Mutating a minibinder against a DUF86 domain-containing protein

The starting design is a 65-residue minibinder with three helices. It lays the first and third against a largely helical surface of its target, a DUF86 domain-containing protein from Chloroflexota. Every structure and outcome here is computed, with no binding experiment behind it.

The target sequence, possibly a single domain of the protein: MTRGLYMRRSPERDRVHLLRMRDAAQYAQQFAAGREIEELNTDIQFRMALVKAVELIGESARRTSDELRSQQPQLPWKKMIGMRNVLVHNYWAIEQDEFWDAVQNHIPALITELERLIELENKRRTE

The starting binder: NDDDLFQFFALADDIFESAEKNGKPDEKDLEIFKKMAEKLKKEFSDDGNGELLKFVEDFVEDYLQ

Co-folded model of the target and the binder:
């Protein structure tokens, strides 16, 4: 059975999508650690891995339910999904400064918020 | 080698698109994708690139396996 490929938007699947967002964000943070923006143009494996990790953040966000997103408006849902849409259609045309800013300055806070939401979902299930 | 990761992700995107459109992935593309994944995992393992190795392993397990 193919995991993840057939998962659709639903509230009962939001936890899976949050976990995937967190994992992708952690990969993006790991790949970018100690790197400079110029390396996007000189290290192809680095670029491909980082771009894919950021794309996966937005893809997982796109698969969350409307209920979850409306309850958590402090998360930048539209930005994450919008960045995924740009990357999927034309990754070479991304605004590199905006992309790098998202990775360097927004992903750490995103990971913190995702950990909190995952814990809230865990407590909800035990109540 | 430099093109291998790009081609791998390009095929993954095609498989995702086909699965969303048709309800299931193309079986031949999925088989090719799995073979490319094994090649990349071996290359990253041989190169000592544990971060990329783990990323590819998780990608295959969570999204296209």
């Amino acid at each position: 059975m193919t995991r993840g490929l057939y998962m659709r938007r639903s509230p009962e699947r939001d936890r899976v999508h949050l976990l995937r967002m967190r994992d992708a964000a952690q990969y993006a943070q790991q790949f970018a650690a100690g790197r400079e923006i110029e390396e996007l143009n000189t290290d192809i494996q680095f670029r491909m891995a980082l771009v894919k990790a950021v794309e996966l953040i937005g893809e997982s966000a796109r698969r969350t339910s409307d209920e979850l997103r409306s309850q958590q408006p402090q998360l930048p849902w539209k930005k994450m999904i919008g960045m995924r849409n740009v990357l999927v259609h034309n990754y070479w045309a991304i605004e590199q400064d905006e992309f790098w800013d998202a990775v360097q300055n927004h992903i750490p806070a995103l990971i913190t918020e995702l950990e909190r939401l995952i814990e809230l979902e865990n407590k909800r299930r035990t109540e | 080698n430099d093109d291998d990761l790009f081609q791998f992700f390009a095929l993954a995107d095609d498989i995702f698109e086909s699965a969303e459109k048709n309800g299931k992935p193309d079986e031949k593309d999925l088989e090719i994708f799995k073979k490319m994944a094994e090649k990349l995992k071996k290359e990253f393992s041989d190169d000592g690139n544990g971060e990329l190795l783990k990323f590819v392993e998780d990608f295959v397990e969570d999204y296209l396996q």

On helix 1, binder L5 and F6 rest against target M48, and binder F9 lies along target K52. Binder D13 forms a salt bridge with that lysine while sitting near target E55. On helix 3, binder F55 lies among target Y27, F31, A49, K52, A53 and L56, and binder D58 hydrogen-bonds to target Y27. All mutations are in the binder, and each mutant is built from and compared with the running best.

The first mutant combines D2N and F16Y, which make for a better predicted binder against the target. Binder position 2 gives up its contact with target I44. The new tyrosine keeps the phenylalanine's contact with target L5, and also leans on and hydrogen-bonds to target R63. A ring with a polar tip plausibly suits this arginine, though the two mutations cannot be credited separately. Both are carried forward.

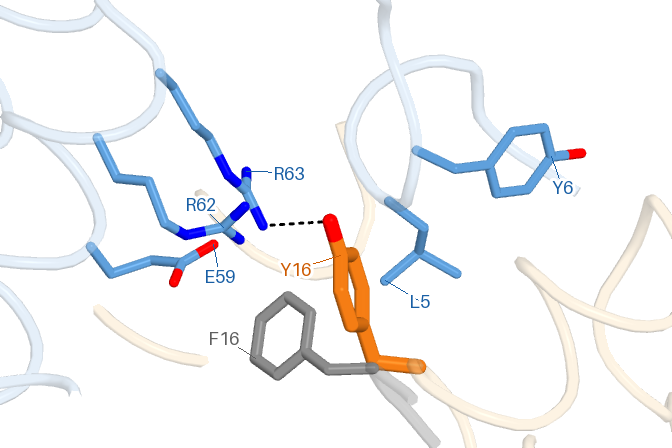
F16Y, with the old side chain in gray, the new one in orange, and target L5, Y6, E59, R62 and R63 in blue. The close-ups each come from a single predicted structure, whose polar contacts are dashed; only those that persist from model to model count as bonds in the text.

K24Y with L52I is predicted to render the binder less potent than the running best. The binder's loop loses a faint touch on target Y6. Isoleucine 52 stays against target F31 but trades target Q45 for A49 and A53. Its branch near the backbone may fit this helix less well, or the loop mutation may be responsible. Neither is kept.

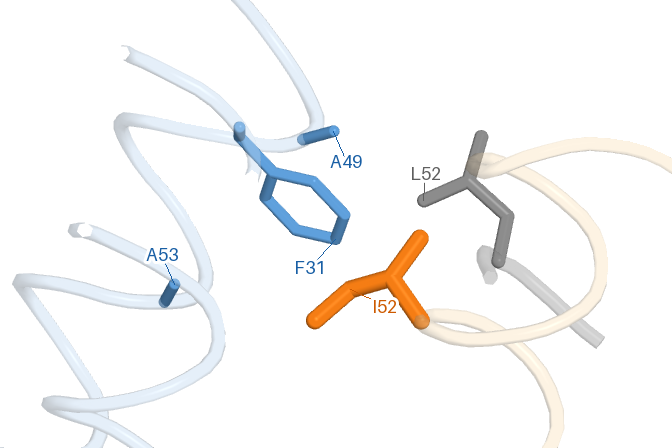
L52I beside target F31, A49 and A53, with the old binder laid onto the new pose.

For Y16Q with F44M, the computed outcome is negative for binding. Glutamine 16 only grazes target R63, losing the tyrosine's hydrogen bond and its contact with target L5, while binder position 44 lets go of target Q45. Each mutation removes an aromatic ring, so lost packing surface is a likely cost. The running best stands.

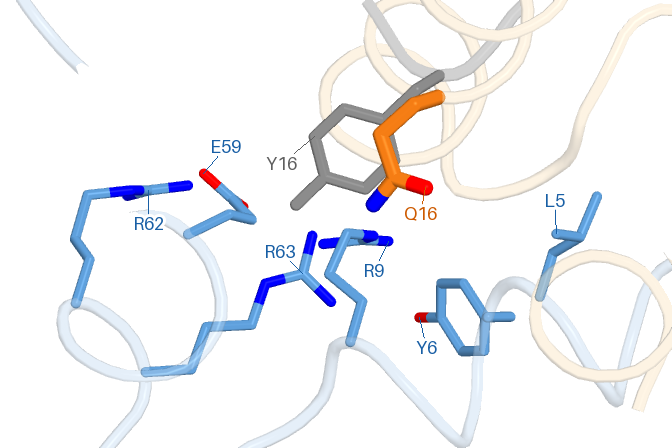
Y16Q among target L5, Y6, R9, E59, R62 and R63.

Against the target, D58E and Y63W make for a worse predicted binder, and both are dropped. Glutamate 58 preserves the hydrogen bond to target Y27, but its longer reach brings negative charge close to target D23. Tryptophan 63 loses the tyrosine's contact with target L5. Either the repulsion or the lost contact could explain the result.

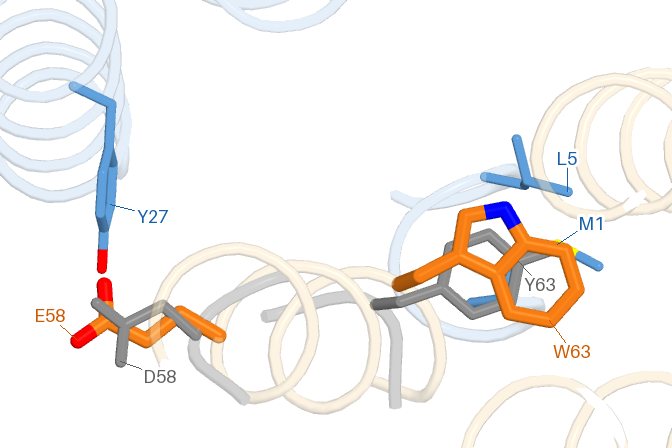
D58E and Y63W with target M1, L5 and Y27.

D13P is predicted to render the binder far less potent, and is discarded. Where binder D13 forms a salt bridge with target K52, the mutant has no reliable bound arrangement at all. Proline removes the charge and also lacks the backbone hydrogen a helix needs, so it probably distorts helix 1.

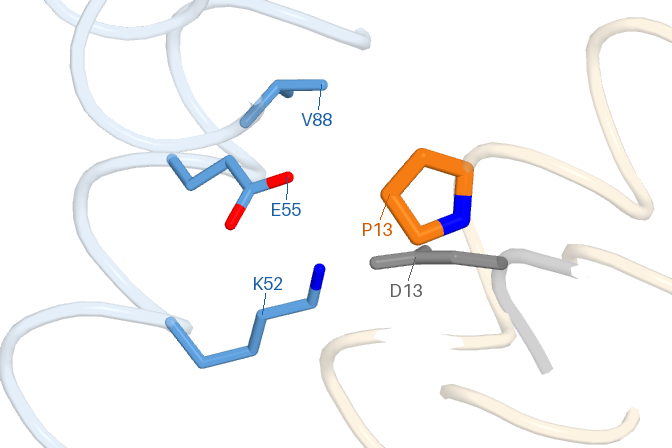
D13P near target K52, E55 and V88.

The computed outcome of E51K with F55L is strongly negative for binding. In the running best, binder E51 touches target F31 and binder F55 fills the mostly hydrophobic patch beside it. The mutant reverses a charge and shrinks that central side chain, and it cannot be placed on the target with confidence. This pair alone does not say which matters more, and neither is kept.

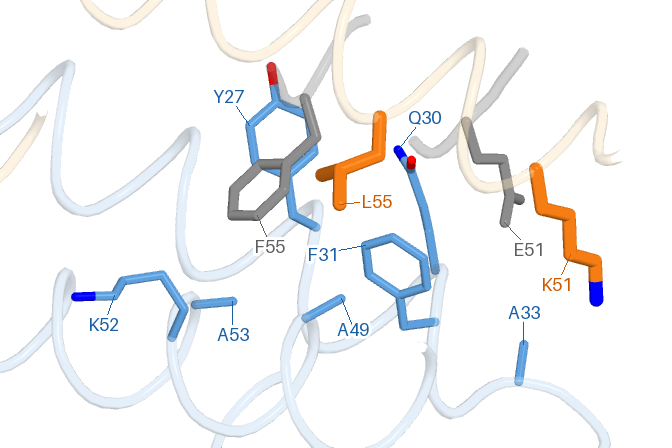
F55L and E51K with target Y27, Q30, F31, A49, K52 and A53.

F55M on its own makes for a far worse predicted binder and is rejected. Again no dependable complex emerges, and this time binder position 55 is isolated. Methionine is hydrophobic but slim and flexible, which suggests that the patch around target Y27, F31 and L56 needs the broad, rigid shape of a phenyl ring.

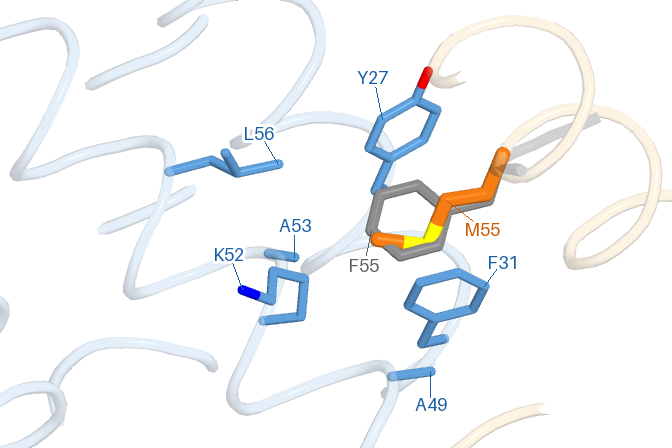
F55M among target Y27, F31, A49, K52, A53 and L56.

D58G with L64F is expected to leave the binder about as potent as the running best, which stays in place. Glycine 58 abandons the hydrogen bond and packing with target Y27. Binder position 64, formerly skimming target M1 and T2, now rests on target L5, and binder Y63 moves from that leucine to target R20 and L56. Gains may offset losses, or binder D58 may contribute little.

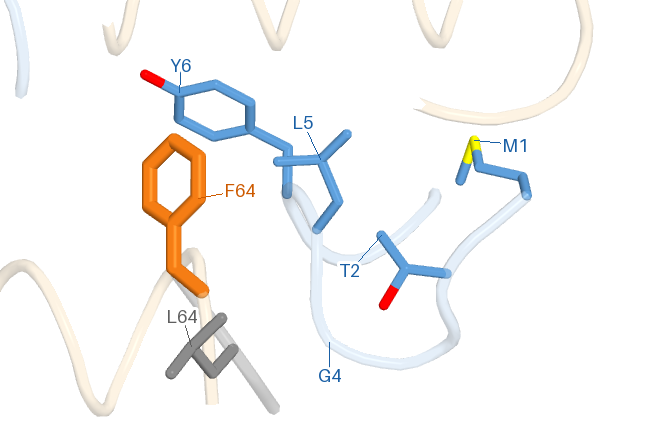
L64F near target M1, T2, G4, L5 and Y6.

For F55L with D62E, the computed outcome is strongly negative for binding, and neither is retained. Binder D62 lies against target R20 in the running best, but the mutant's placement is too uncertain to read new contacts. Given the F55M result, loss of the ring is the likelier cause.

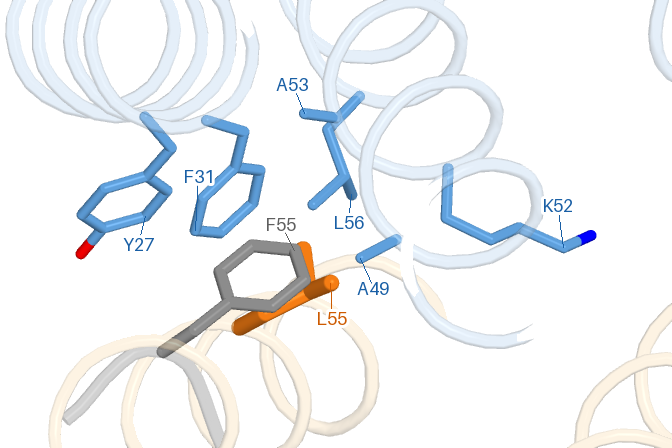
F55L among target Y27, F31, A49, K52, A53 and L56.

F44R and F55Y together make for a worse predicted binder and are set aside. Arginine 44 hydrogen-bonds to target Q45, where phenylalanine simply rests against it. The binder shifts, and tyrosine 55 leaves target F31, A49, K52 and A53 to hydrogen-bond with the backbone of target R20. Binder Y16 also loses its bond to target R63. The added hydroxyl may be unwelcome in the hydrophobic patch, drawing the ring toward a polar partner.

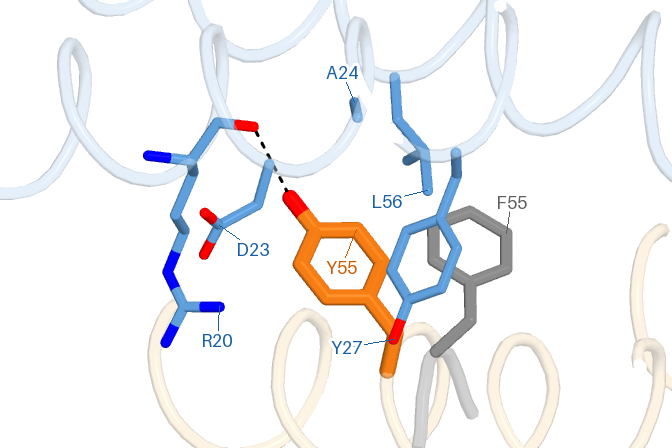
F55Y with target R20, D23, A24, Y27 and L56, the old binder laid onto the new pose.

D3Q with G23Y is predicted to render the binder less potent. The original residues only brush target I44 and Y6, respectively, and neither replacement finds a lasting partner. Contacts elsewhere are both gained and lost, giving no clear explanation. Replacing a flexible glycine may strain the binder's loop. The running best is unchanged.

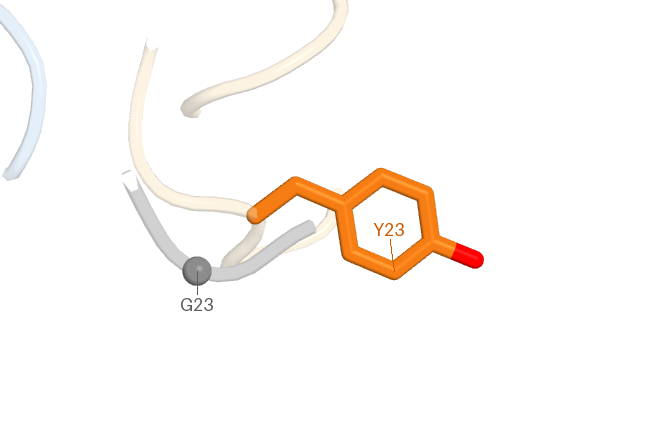
G23Y, with no target residue close enough to be drawn.

The computed outcome of F9Y with F55Y is strongly negative for binding, so both are dropped. Both binder phenylalanines lie against target K52 in the running best, and the mutant yields no trustworthy complex. Burying hydroxyls without good partners is costly, which may be the trouble at either site.

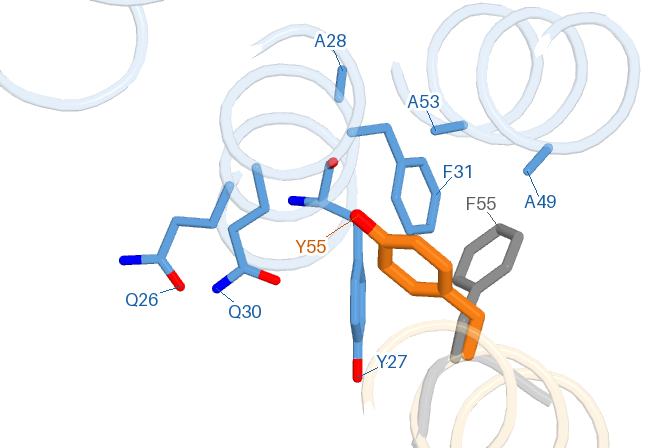
F55Y near target Y27, Q30, F31, A49 and A53, with the mutant laid onto the earlier design's pose.

Against the target, E51L makes for a better predicted binder. The glutamate contacts only target F31, whereas leucine spreads across target Y27, Q30 and F31. This single mutation earns the credit, probably because a nonpolar side chain covers those aromatic rings without bringing a charge against them. It joins the running best.

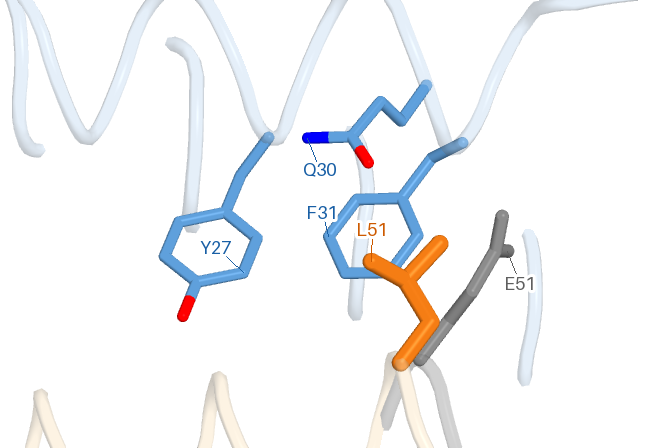
E51L beside target Y27, Q30 and F31.

A19L with Q65M is expected to leave the binder about equally potent. Binder position 19 loses its contact with target Y6, and position 65 its light touch on the target's N-terminal residues. New contacts elsewhere, including binder Y63 with target L56 and S60, may compensate. Neither mutation is carried forward.

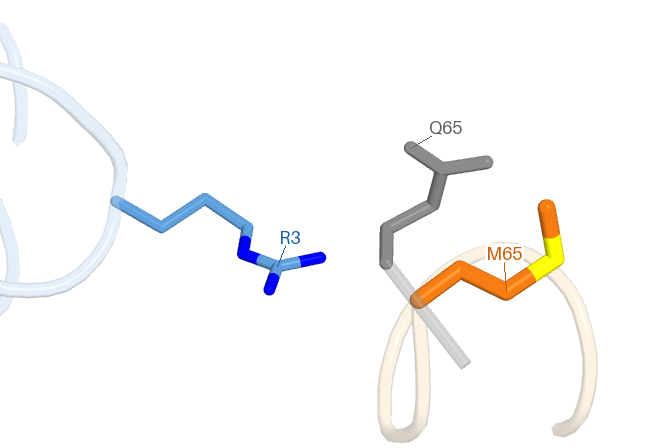
Q65M near target R3.

For E20M with F59I, the computed outcome is positive for binding, and both are kept. Methionine 20 remains peripheral, just reaching target Y6 and now R62, and isoleucine 59 meets target L56 as the phenylalanine does. These local contacts explain little. The binder shifts, however, bringing its N2 and F9 against target M48, so the benefit may lie in how the whole binder sits.

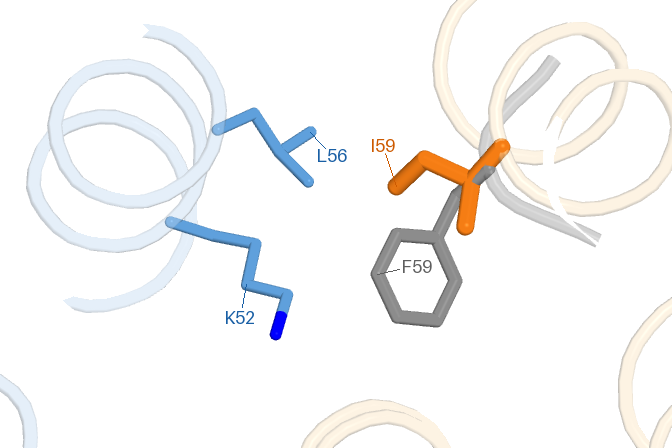
F59I beside target K52 and L56.

F9S and I15N make for a far worse predicted binder and are rejected. Serine 9 still reaches target K52 but loses target M48, as does binder N2. Binder position 15 has no stable target contact before or after, though a polar residue there could unsettle the binder's own fold. The damage may come from either place.

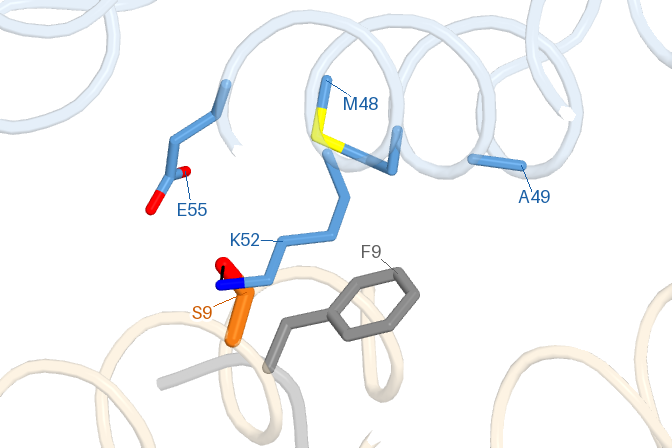
F9S with target M48, A49, K52 and E55.

D13S with L52M is predicted to render the binder more potent, and this mutant becomes the running best. Aspartate 13 pairs with target K52 at the price of sitting near target E55 and E59. Serine holds that lysine through a hydrogen bond, presumably escaping the repulsion. Methionine 52 keeps target F31 and exchanges target Q45 for A49. Either mutation, or both, could supply the gain.

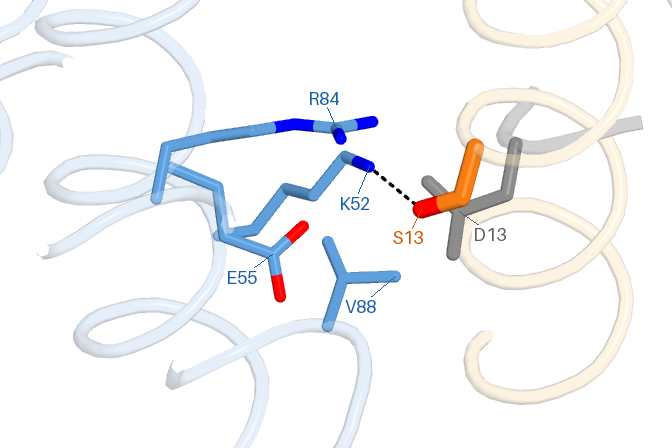
D13S among target K52, E55, R84 and V88.

The computed outcome of S13A with Q65M is negative for binding, and neither is kept. Alanine 13 cannot make serine's hydrogen bond to target K52, and binder position 65 loses a marginal contact with target R20. The salt bridge from binder D62 to target R63 also disappears. Since Q65M is tolerated alongside A19L, S13A is the more likely cause.

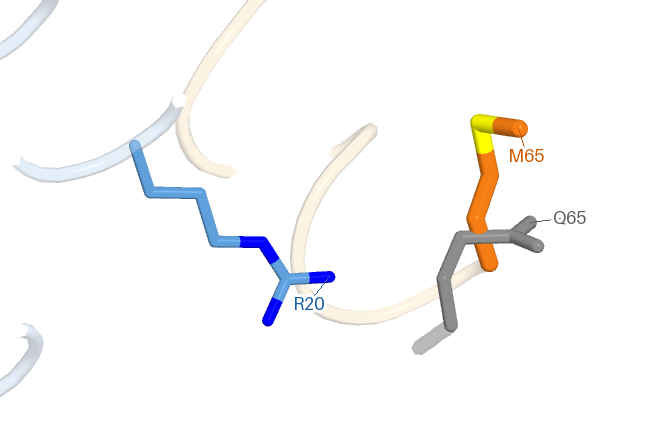
Q65M near target R20.

F9Y with Q65L makes for a far worse predicted binder and is discarded. Tyrosine 9 retains the phenylalanine's contacts with target M48, A49 and K52, while leucine 65 makes only glancing ones. Elsewhere, binder Y16, M20 and N49 lose contacts with target R84, R62 and Q45, respectively, although new hydrogen bonds also form. The contacts do not readily explain so large a drop.

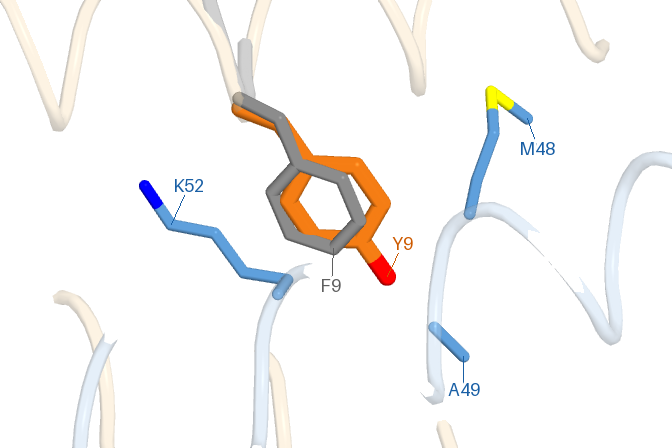
F9Y beside target M48, A49 and K52.

The best design overall carries D2N, D13S, F16Y, E20M, E51L, L52M and F59I. It is predicted to bind far better than the start, and its interface is modelled with confidence.

The final binder: NNDDLFQFFALASDIYESAMKNGKPDEKDLEIFKKMAEKLKKEFSDDGNGLMLKFVEDIVEDYLQ

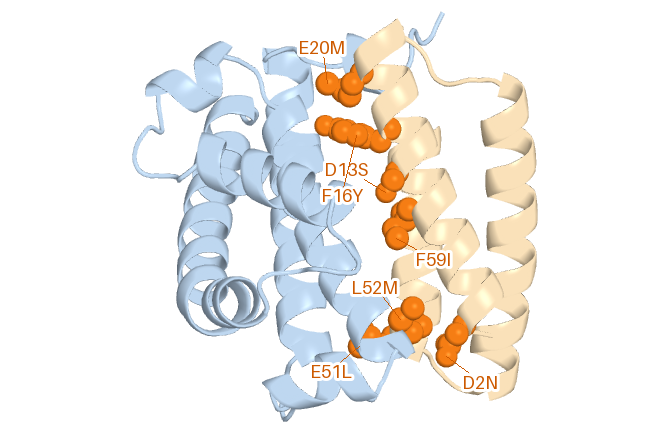
The whole final complex, with the target in pale blue, the binder in pale orange and the side chains that differ from the start as orange spheres.

The predictions favor a hydrophobic center built around binder F55, which sits among target Y27, F31, K52, A53 and L56. Leucine at binder position 51 extends the cover over the target's aromatic rings, and binder M52 and I59, each adopted as part of a pair, flank the phenylalanine. On helix 1, the favored residue at binder position 9 is also phenylalanine, against target M48, A49 and K52, although its replacements are only tested alongside other mutations.

Around this center, the predictions lean toward a small, neutral hydrogen-bonding residue at binder position 13, facing target K52, and tyrosine at 16, against target E59, R62, R63 and R84. They disfavor smaller or hydroxyl-bearing replacements for binder F9 and F55, proline in the middle of helix 1, and, more tentatively, negative charge reaching toward target D23, E55 or E59.